Client: The target is a HypC/HybG/HupF family hydrogenase formation chaperone from Actinomycetota: MCVGIPAKIIAITPGVLPMARVLLNGEELDCQLAYFPEAQIGDYVLLQNGFVMDVLDPQAAADSLAAFAELGVIELSAEAG

The starting design is an 89-residue minibinder: HPSPAELRHRKRVARVKAALEQVLRYLIREKEPGDEEADETIEVLEQAIALIDEERYREALQATRDLHAEYPGSDLVYDIVRIAAPLVQ

This is the structural model for those sequences.
């Protein structure tokens, strides 16, 4: 269950409706970039219903991920970055 | 000064409109002659964009849902409905 956990864009498939592959809590999934075609690999995003709905400030994403990890909701990778 | 909620709403609407315009430009450029689904999709996108400009958001979304009812197996039309859904919150 996702409650606003930031996901990291790790790949982008360009097109009229571009798609992103994201890493969310250790899992890879595909999502739509229709609202944020300017997003880049490495960006942290919030997802809803298979769409990127927001692109986060990097510090806000880091703080959010740390908070979720402290609560035991996610596990941060040793290769975070 | 618009409120933070109005700013978020304006940004959401602008993002929806830009995405619909992108699909519209693609279809106009790429459709095959005689492709009825593409022709109707273009017409509905133009209608929805005009309705968005008039701040008639429920009507814009409904136009995309009506298109989906005619083409329920179309992935593109389904994506258009999903793209338009945040117009109504």
């Amino acid at each position: 269950m996702c409650v606003g956990i930031p996901a990291k864009i790790i790949a982008i498939t360009p097109g009229v409706l571009p798609m992103a592959r994201v890493l969310l809590n250790g899992e890879e999934l595909d999502c739509q970039l229709a609202y944020f075609p300017e997003a880049q690999i490495g960006d942290y995003v919030l997802l809803q219903n298979g769409f990127v709905m927001d692109v986060l400030d990097p510090q806000a994403a880091a703080d959010s991920l740390a908070a979720f990890a402290e609560l035991g909701v996610i596990e941060l990778s040793a290769e975070a970055g | 000064h618009p409120s933070p909620a109005e700013l978020r709403h304006r940004k959401r609407v602008a993002r929806v409109k830009a995405a619909l315009e992108q699909v519209l430009r693609y279809l106009i450029r790429e459709k095959e002659p005689g492709d009825e689904e593409a022709d109707e999709t273009i017409e509905v996108l133009e209608q929805a964009i005009a309705l968005i400009d008039e701040e008639r958001y429920r009507e814009a979304l409904q136009a995309t849902r009506d298109l989906h009812a005619e083409y329920p197996g179309s992935d593109l039309v389904y994506d258009i409905v999903r793209i338009a859904a945040p117009l109504v919150q």

How does it sit?

Consultant: All structures and binding effects here are computed predictions, not measurements. On binder helix 1, R15 lies against target Y35 and F36, hydrogen-bonds to the Y35 backbone and forms a salt bridge with E38. Binder V16, A19, V23 and Y26 meet target Y35, A34, L17 and V16, respectively.

On helix 4, R82 rests on target F51 and hydrogen-bonds to the N49 backbone. Binder I83 touches target A34 and F51, and its backbone hydrogen-bonds to Y35. Binder D79 meets target L17, and binder P86 meets target Y35.

Client: Taking that as the template, what about R15K+R82L? These arginines hold the target around Y35 and N49.

Consultant: This candidate ranks worse, with no reliable placement on the target. Lysine keeps the charge but has less reach, and leucine's side chain cannot hydrogen-bond, so either mutation could be responsible.

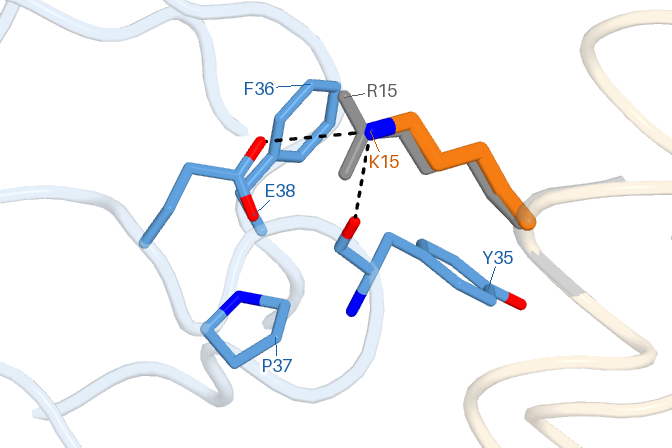
R15K near target Y35, F36 and E38, with the old side chain gray, the new one orange and target residues blue. Here and below, any dashes link polar atoms that lie close in one sampled model; the description keeps to bonds found in a majority of the models.

Client: And A19V+Q22F? A19 sits against target A34, while Q22 grazes target V16.

Consultant: Predicted affinity is lower, and the binding mode is uncertain. Both side chains grow, which may crowd helix 1 against the target's loops.

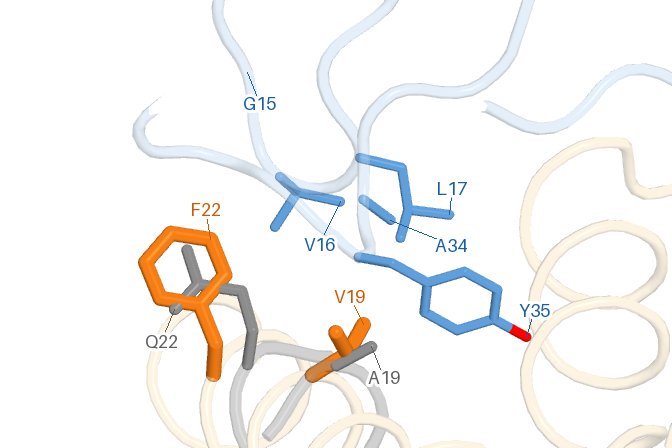
A19V+Q22F beside target V16, L17 and A34.

Client: R15Y+I83W puts aromatics where R15 reaches target E38 and I83 meets target A34 and F51. How does it fare?

Consultant: It scores far below the template, without a convincing complex. Tyrosine cannot make the salt bridge, and tryptophan may be too large for isoleucine's space.

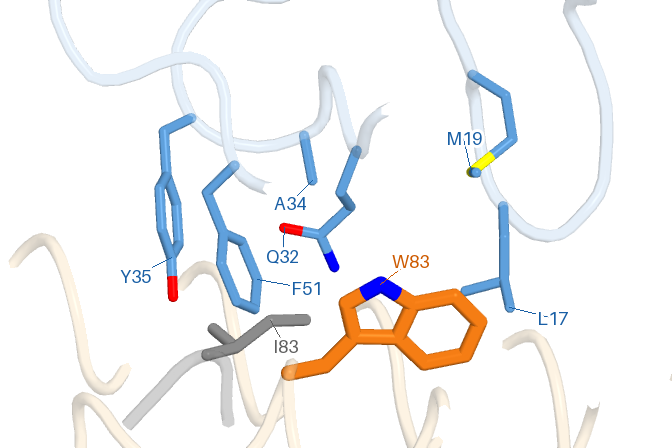
I83W among target A34, Y35 and F51.

Client: What about V23I+R65I? V23 touches target L17; R65, on helix 3, has no lasting target contact.

Consultant: This ranks better and becomes the template. I23 reaches target V16 as well as L17, and binder L76 now meets L17 too. I65 stays off the interface. A little more hydrophobic bulk at 23 plausibly suits this nonpolar loop, though the mutations' effects cannot be separated.

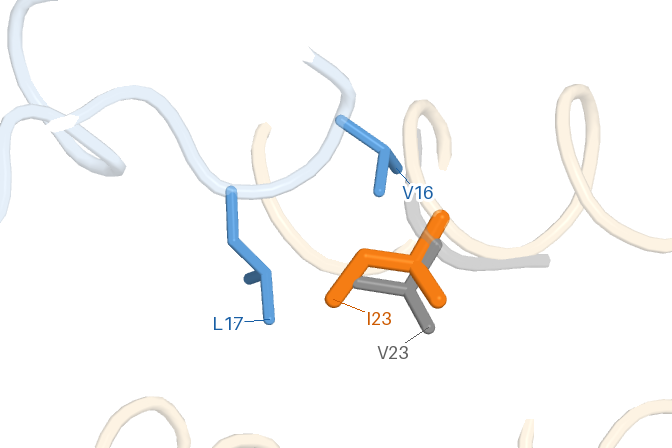
V23I beside target V16 and L17.

Client: A19F+I83D changes residues that both touch target A34. What happens?

Consultant: Predicted affinity decreases sharply, and no dependable pose emerges. Phenylalanine probably overfills the space at 19, while aspartate would bring a charge against nonpolar target A34 and F51.

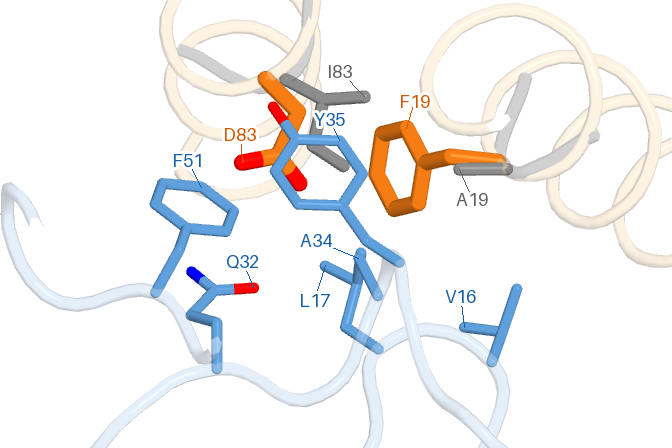
A19F+I83D laid onto the template's pose, near target A34, Y35 and F51.

Client: And V16T+Q22R? Binder V16 leans on target Y35, and Q22 only brushes target V16.

Consultant: It ranks about level, so the template stays. R22 hydrogen-bonds to the backbone of target A34 and lies against P37, while T16 hardly reaches target Y35. A gain and a loss may be cancelling.

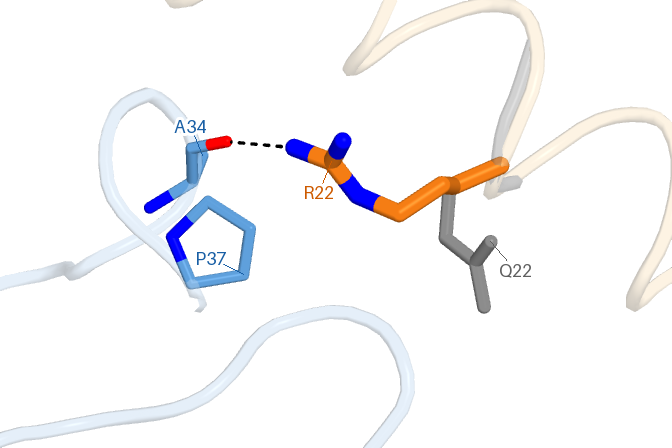
Q22R with target A34 and P37.

Client: What of R15I+L76M? R15 engages target Y35, F36 and E38, and L76, on helix 4, touches target L17.

Consultant: The candidate ranks far worse and cannot be placed with confidence. Methionine is a mild replacement for leucine, so I suspect the loss of arginine's polar bonds.

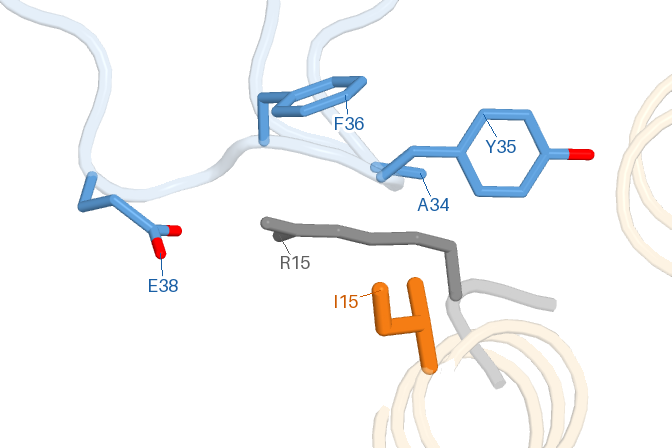
R15I near target Y35, F36 and E38.

Client: R15M+Y26P changes that same arginine, plus the tyrosine resting on target V16. How does it compare?

Consultant: Predicted affinity is much lower, with the docking unresolved. Methionine has no charge to pair with target E38, and proline is likely to disrupt helix 1.

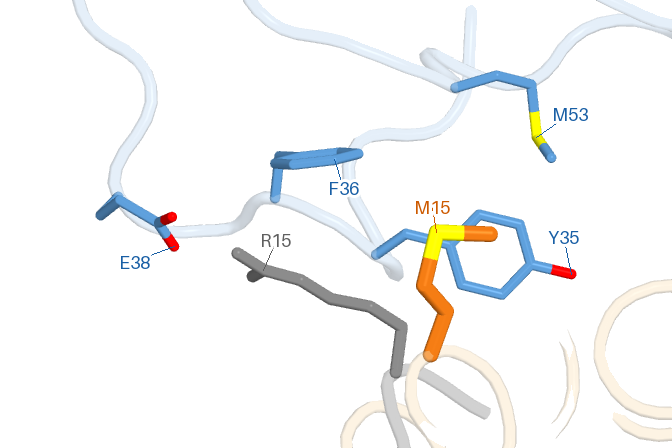
R15M near target Y35, E38 and M53.

Client: And D79K+R82F? In this template, D79 touches target L17 and hydrogen-bonds to Q32, while R82 meets target N49 and F51.

Consultant: That scores far below the template, and its contacts are too uncertain to read. Reversing the charge at 79 may upset the Q32 interaction, and a phenyl ring cannot replace the hydrogen bond to N49.

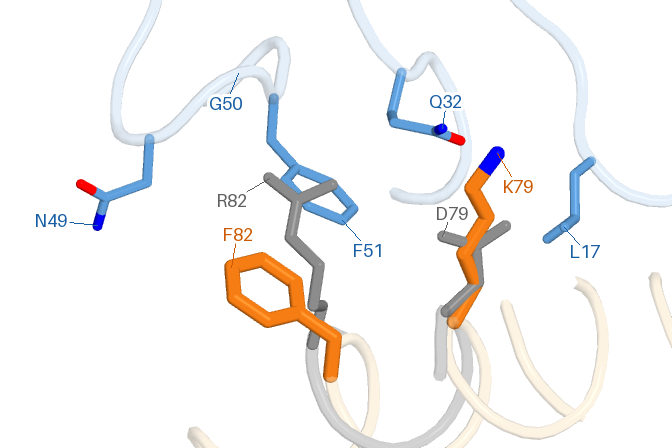
D79K+R82F with target L17, Q32, N49 and F51.

Client: What about Q22R+V88A? Q22 skims target V16, and V88, on helix 4, makes no consistent target contact.

Consultant: Predicted affinity increases, and both mutations join the template. R22 hydrogen-bonds to the backbones of target V16 and A34 and rests on P37, although binder I23 lets go of target V16 and binder L76 of target L17. Arginine's long, hydrogen-donating side chain suits exposed backbone carbonyls. Its earlier pairing brought no gain, so either V16T offset a benefit or V88A contributes here.

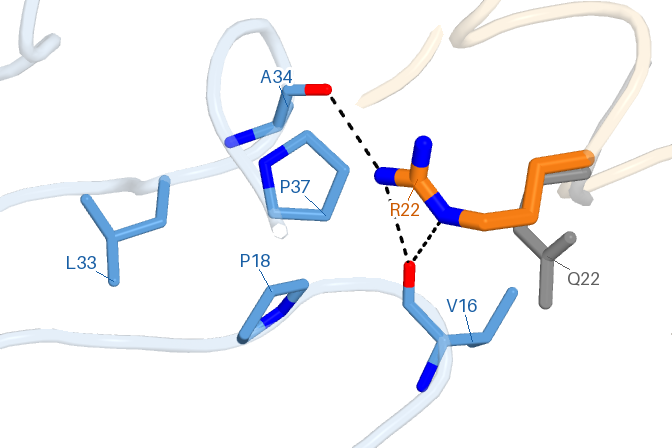
Q22R among target V16, A34 and P37.

Client: And R12L+K31R? R12, on helix 1, lies against target M53; K31 is in a loop with no regular target contact.

Consultant: This candidate scores above the template and replaces it. L12 keeps the M53 contact, and R31 remains unengaged. Leucine may be a more natural partner for nonpolar methionine than a charged arginine, but K31R could also matter.

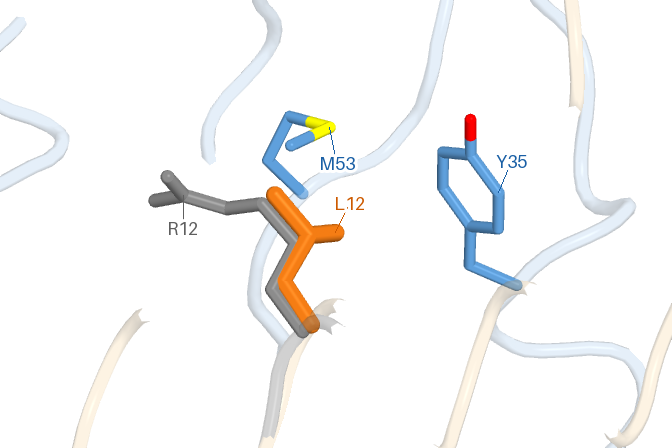
R12L beside target Y35 and M53.

Client: R15S+I83P alters residues that both hydrogen-bond to target Y35. What follows?

Consultant: A large decrease in predicted affinity, with no trustworthy arrangement. Serine is probably too short to stand in for arginine, and proline may distort helix 4 where its backbone meets the target.

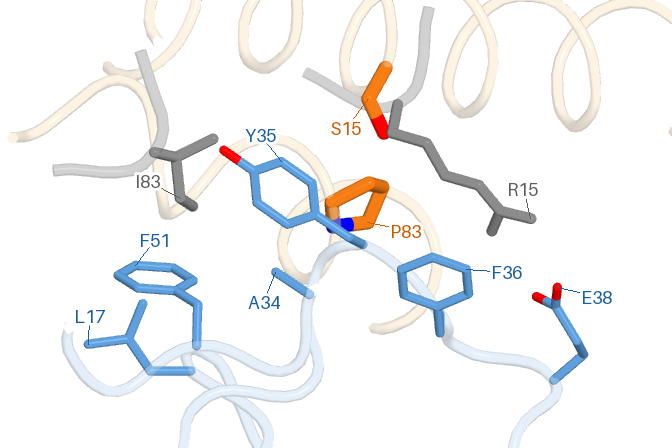
R15S+I83P near target A34, Y35, E38 and F51.

Client: How about E54Q+E55R, on helix 2 and the following loop? Neither glutamate holds a target contact.

Consultant: Predicted affinity is essentially unchanged, and the template is kept. The new residues don't engage the target either, which may be why the charge shift is tolerated.

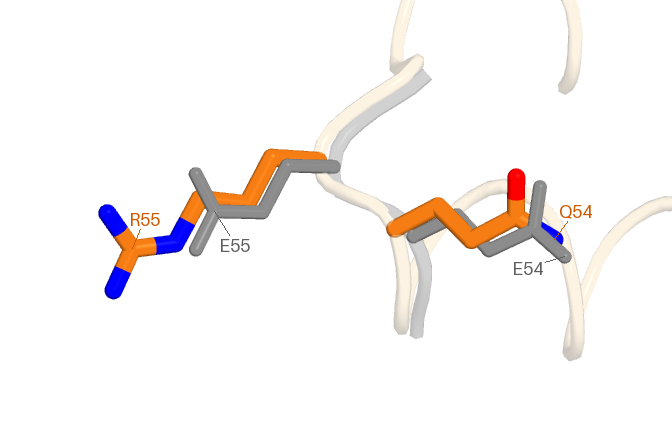
E54Q+E55R, with no target residue close enough to draw.

Client: And R22Y+R82L? These arginines hydrogen-bond to the target backbone at A34 and N49.

Consultant: It ranks far worse, with no clear binding mode. Neither replacement offers arginine's guanidinium group, so lost backbone bonds are a reasonable explanation.

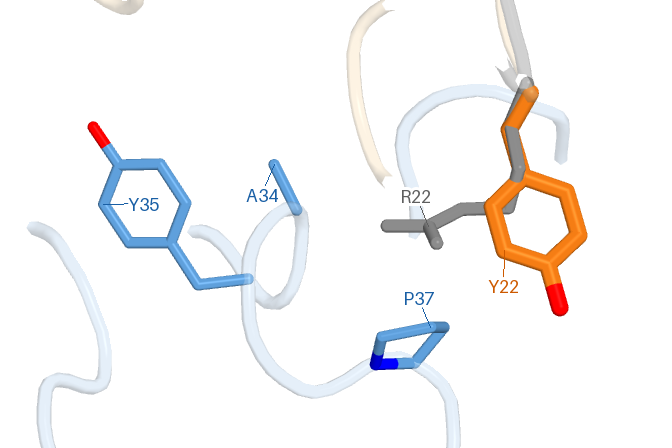
R22Y laid onto the template's pose, near target A34, Y35 and P37.

Client: What does R82W+P86M do? R82 contacts target N49 and F51, while P86 now only grazes target Y35.

Consultant: Predicted affinity is far lower. W82 still lies on F51 but loses the N49 hydrogen bond, and M86 meets target Y35 and M53. The added nonpolar contact apparently cannot make up for that bond, or the larger side chains fit poorly.

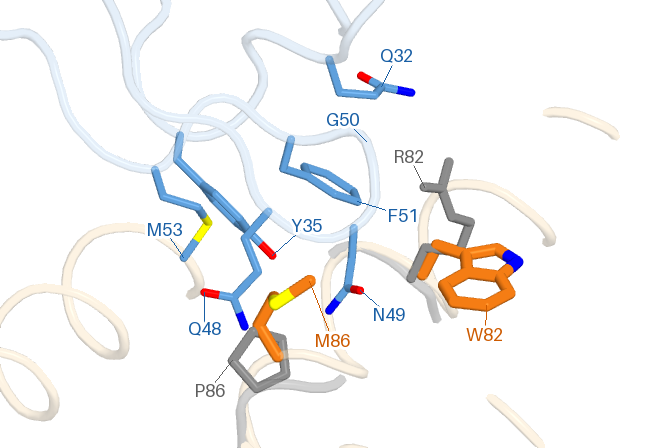
R82W+P86M with target Y35, N49, F51 and M53.

Client: And R25Q+E46Q, on helices 1 and 2? Neither residue has a persistent partner on the target.

Consultant: It scores about the same and is not carried forward. Both glutamines stay out of the interface, consistent with little effect.

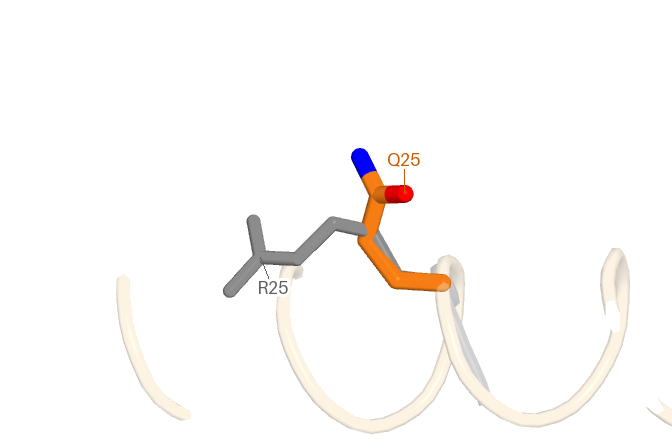
R25Q, with no target residue near enough to show.

Client: What about R15M+R82V? The arginines rest on target Y35, F36 and F51 alongside their polar bonds.

Consultant: The pair scores far below the template. M15 and V82 retain those aromatic contacts, but the hydrogen bonds and salt bridge disappear. Elsewhere, binder R22 gains a bond to the backbone of target V16 and binder I83 settles against target Y35, while binder L12 and A19 lose target M53 and A34. This suggests that nonpolar contact alone is insufficient at one or both mutated positions.

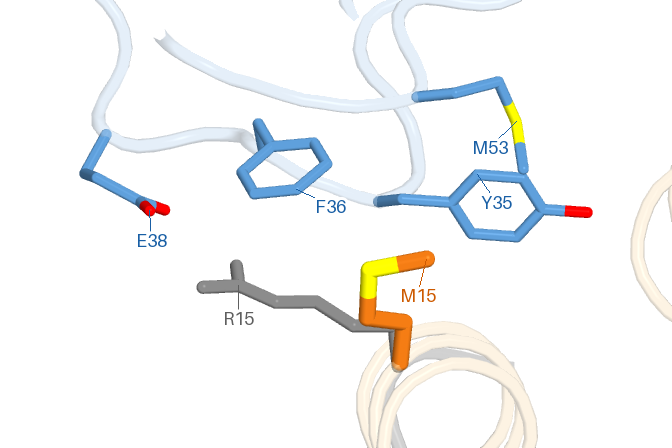
R15M beside target Y35, F36 and E38.

Client: And L12A+R22Q? L12 touches target M53, and R22 holds target A34 and P37.

Consultant: Predicted affinity decreases greatly, leaving the pose in doubt. Alanine may fall short of M53, and glutamine scarcely reached the target when it previously occupied 22.

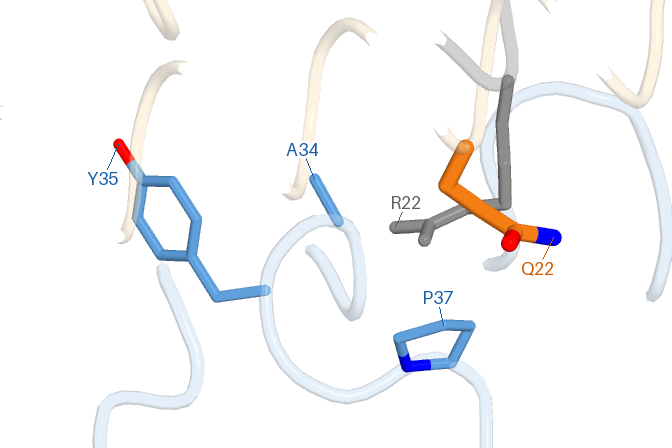
R22Q near target A34, Y35 and P37.

Client: How does R8V+A19G fare? R8, on helix 1, touches target M1, and A19 sits on target A34.

Consultant: It ranks far worse, without a credible docking. Glycine removes the methyl group facing A34 and may loosen the helix, while valine may not reach M1.

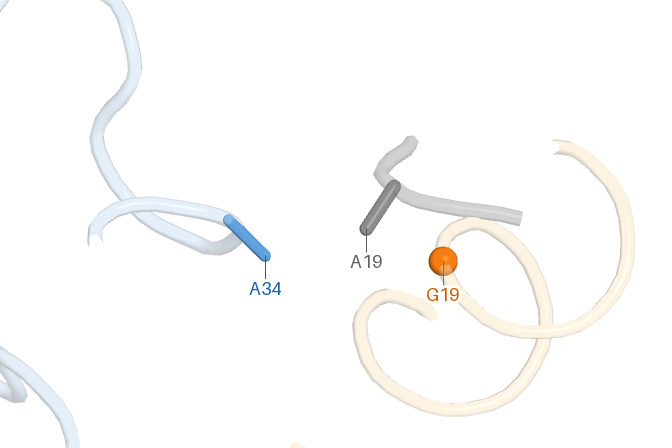
A19G beside target A34.

Client: Which design is best overall?

Consultant: The template carrying R12L+Q22R+V23I+K31R+R65I+V88A, which ranks far better than the start and has a confidently predicted interface: HPSPAELRHRKLVARVKAALERILRYLIREREPGDEEADETIEVLEQAIALIDEERYREALQATIDLHAEYPGSDLVYDIVRIAAPLAQ

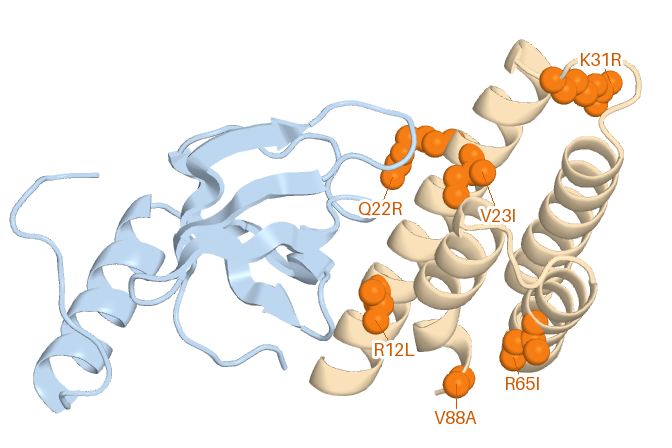
The final complex, with the target pale blue, the binder pale orange and side chains that differ from the start as orange spheres.

Client: So what does this target want from a binder?

Consultant: The predictions favor arginines that bond to the target's loop backbones while lying against nearby rings: binder R15 at target Y35 and F36, with its salt bridge to E38; binder R22 at target A34 and P37; and binder R82 at target N49 and F51.

Around these, they favor closely fitting nonpolar side chains: a small alanine at 19 against target A34, isoleucine at 83 against target A34 and F51, isoleucine at 23 against target L17, and leucine at 12 against target M53. Binder R8, V16, Y26 and D79 complete the interface.

Because the mutations come in pairs, individual preferences remain inferences. Still, the predictions argue against replacing those arginines at 15, 22 and 82, enlarging or shrinking A19, putting bulk or charge at 83, and introducing proline into the contact helices. The charge changes at 25, 46, 54 and 55, off the interface, leave predicted affinity about where it was.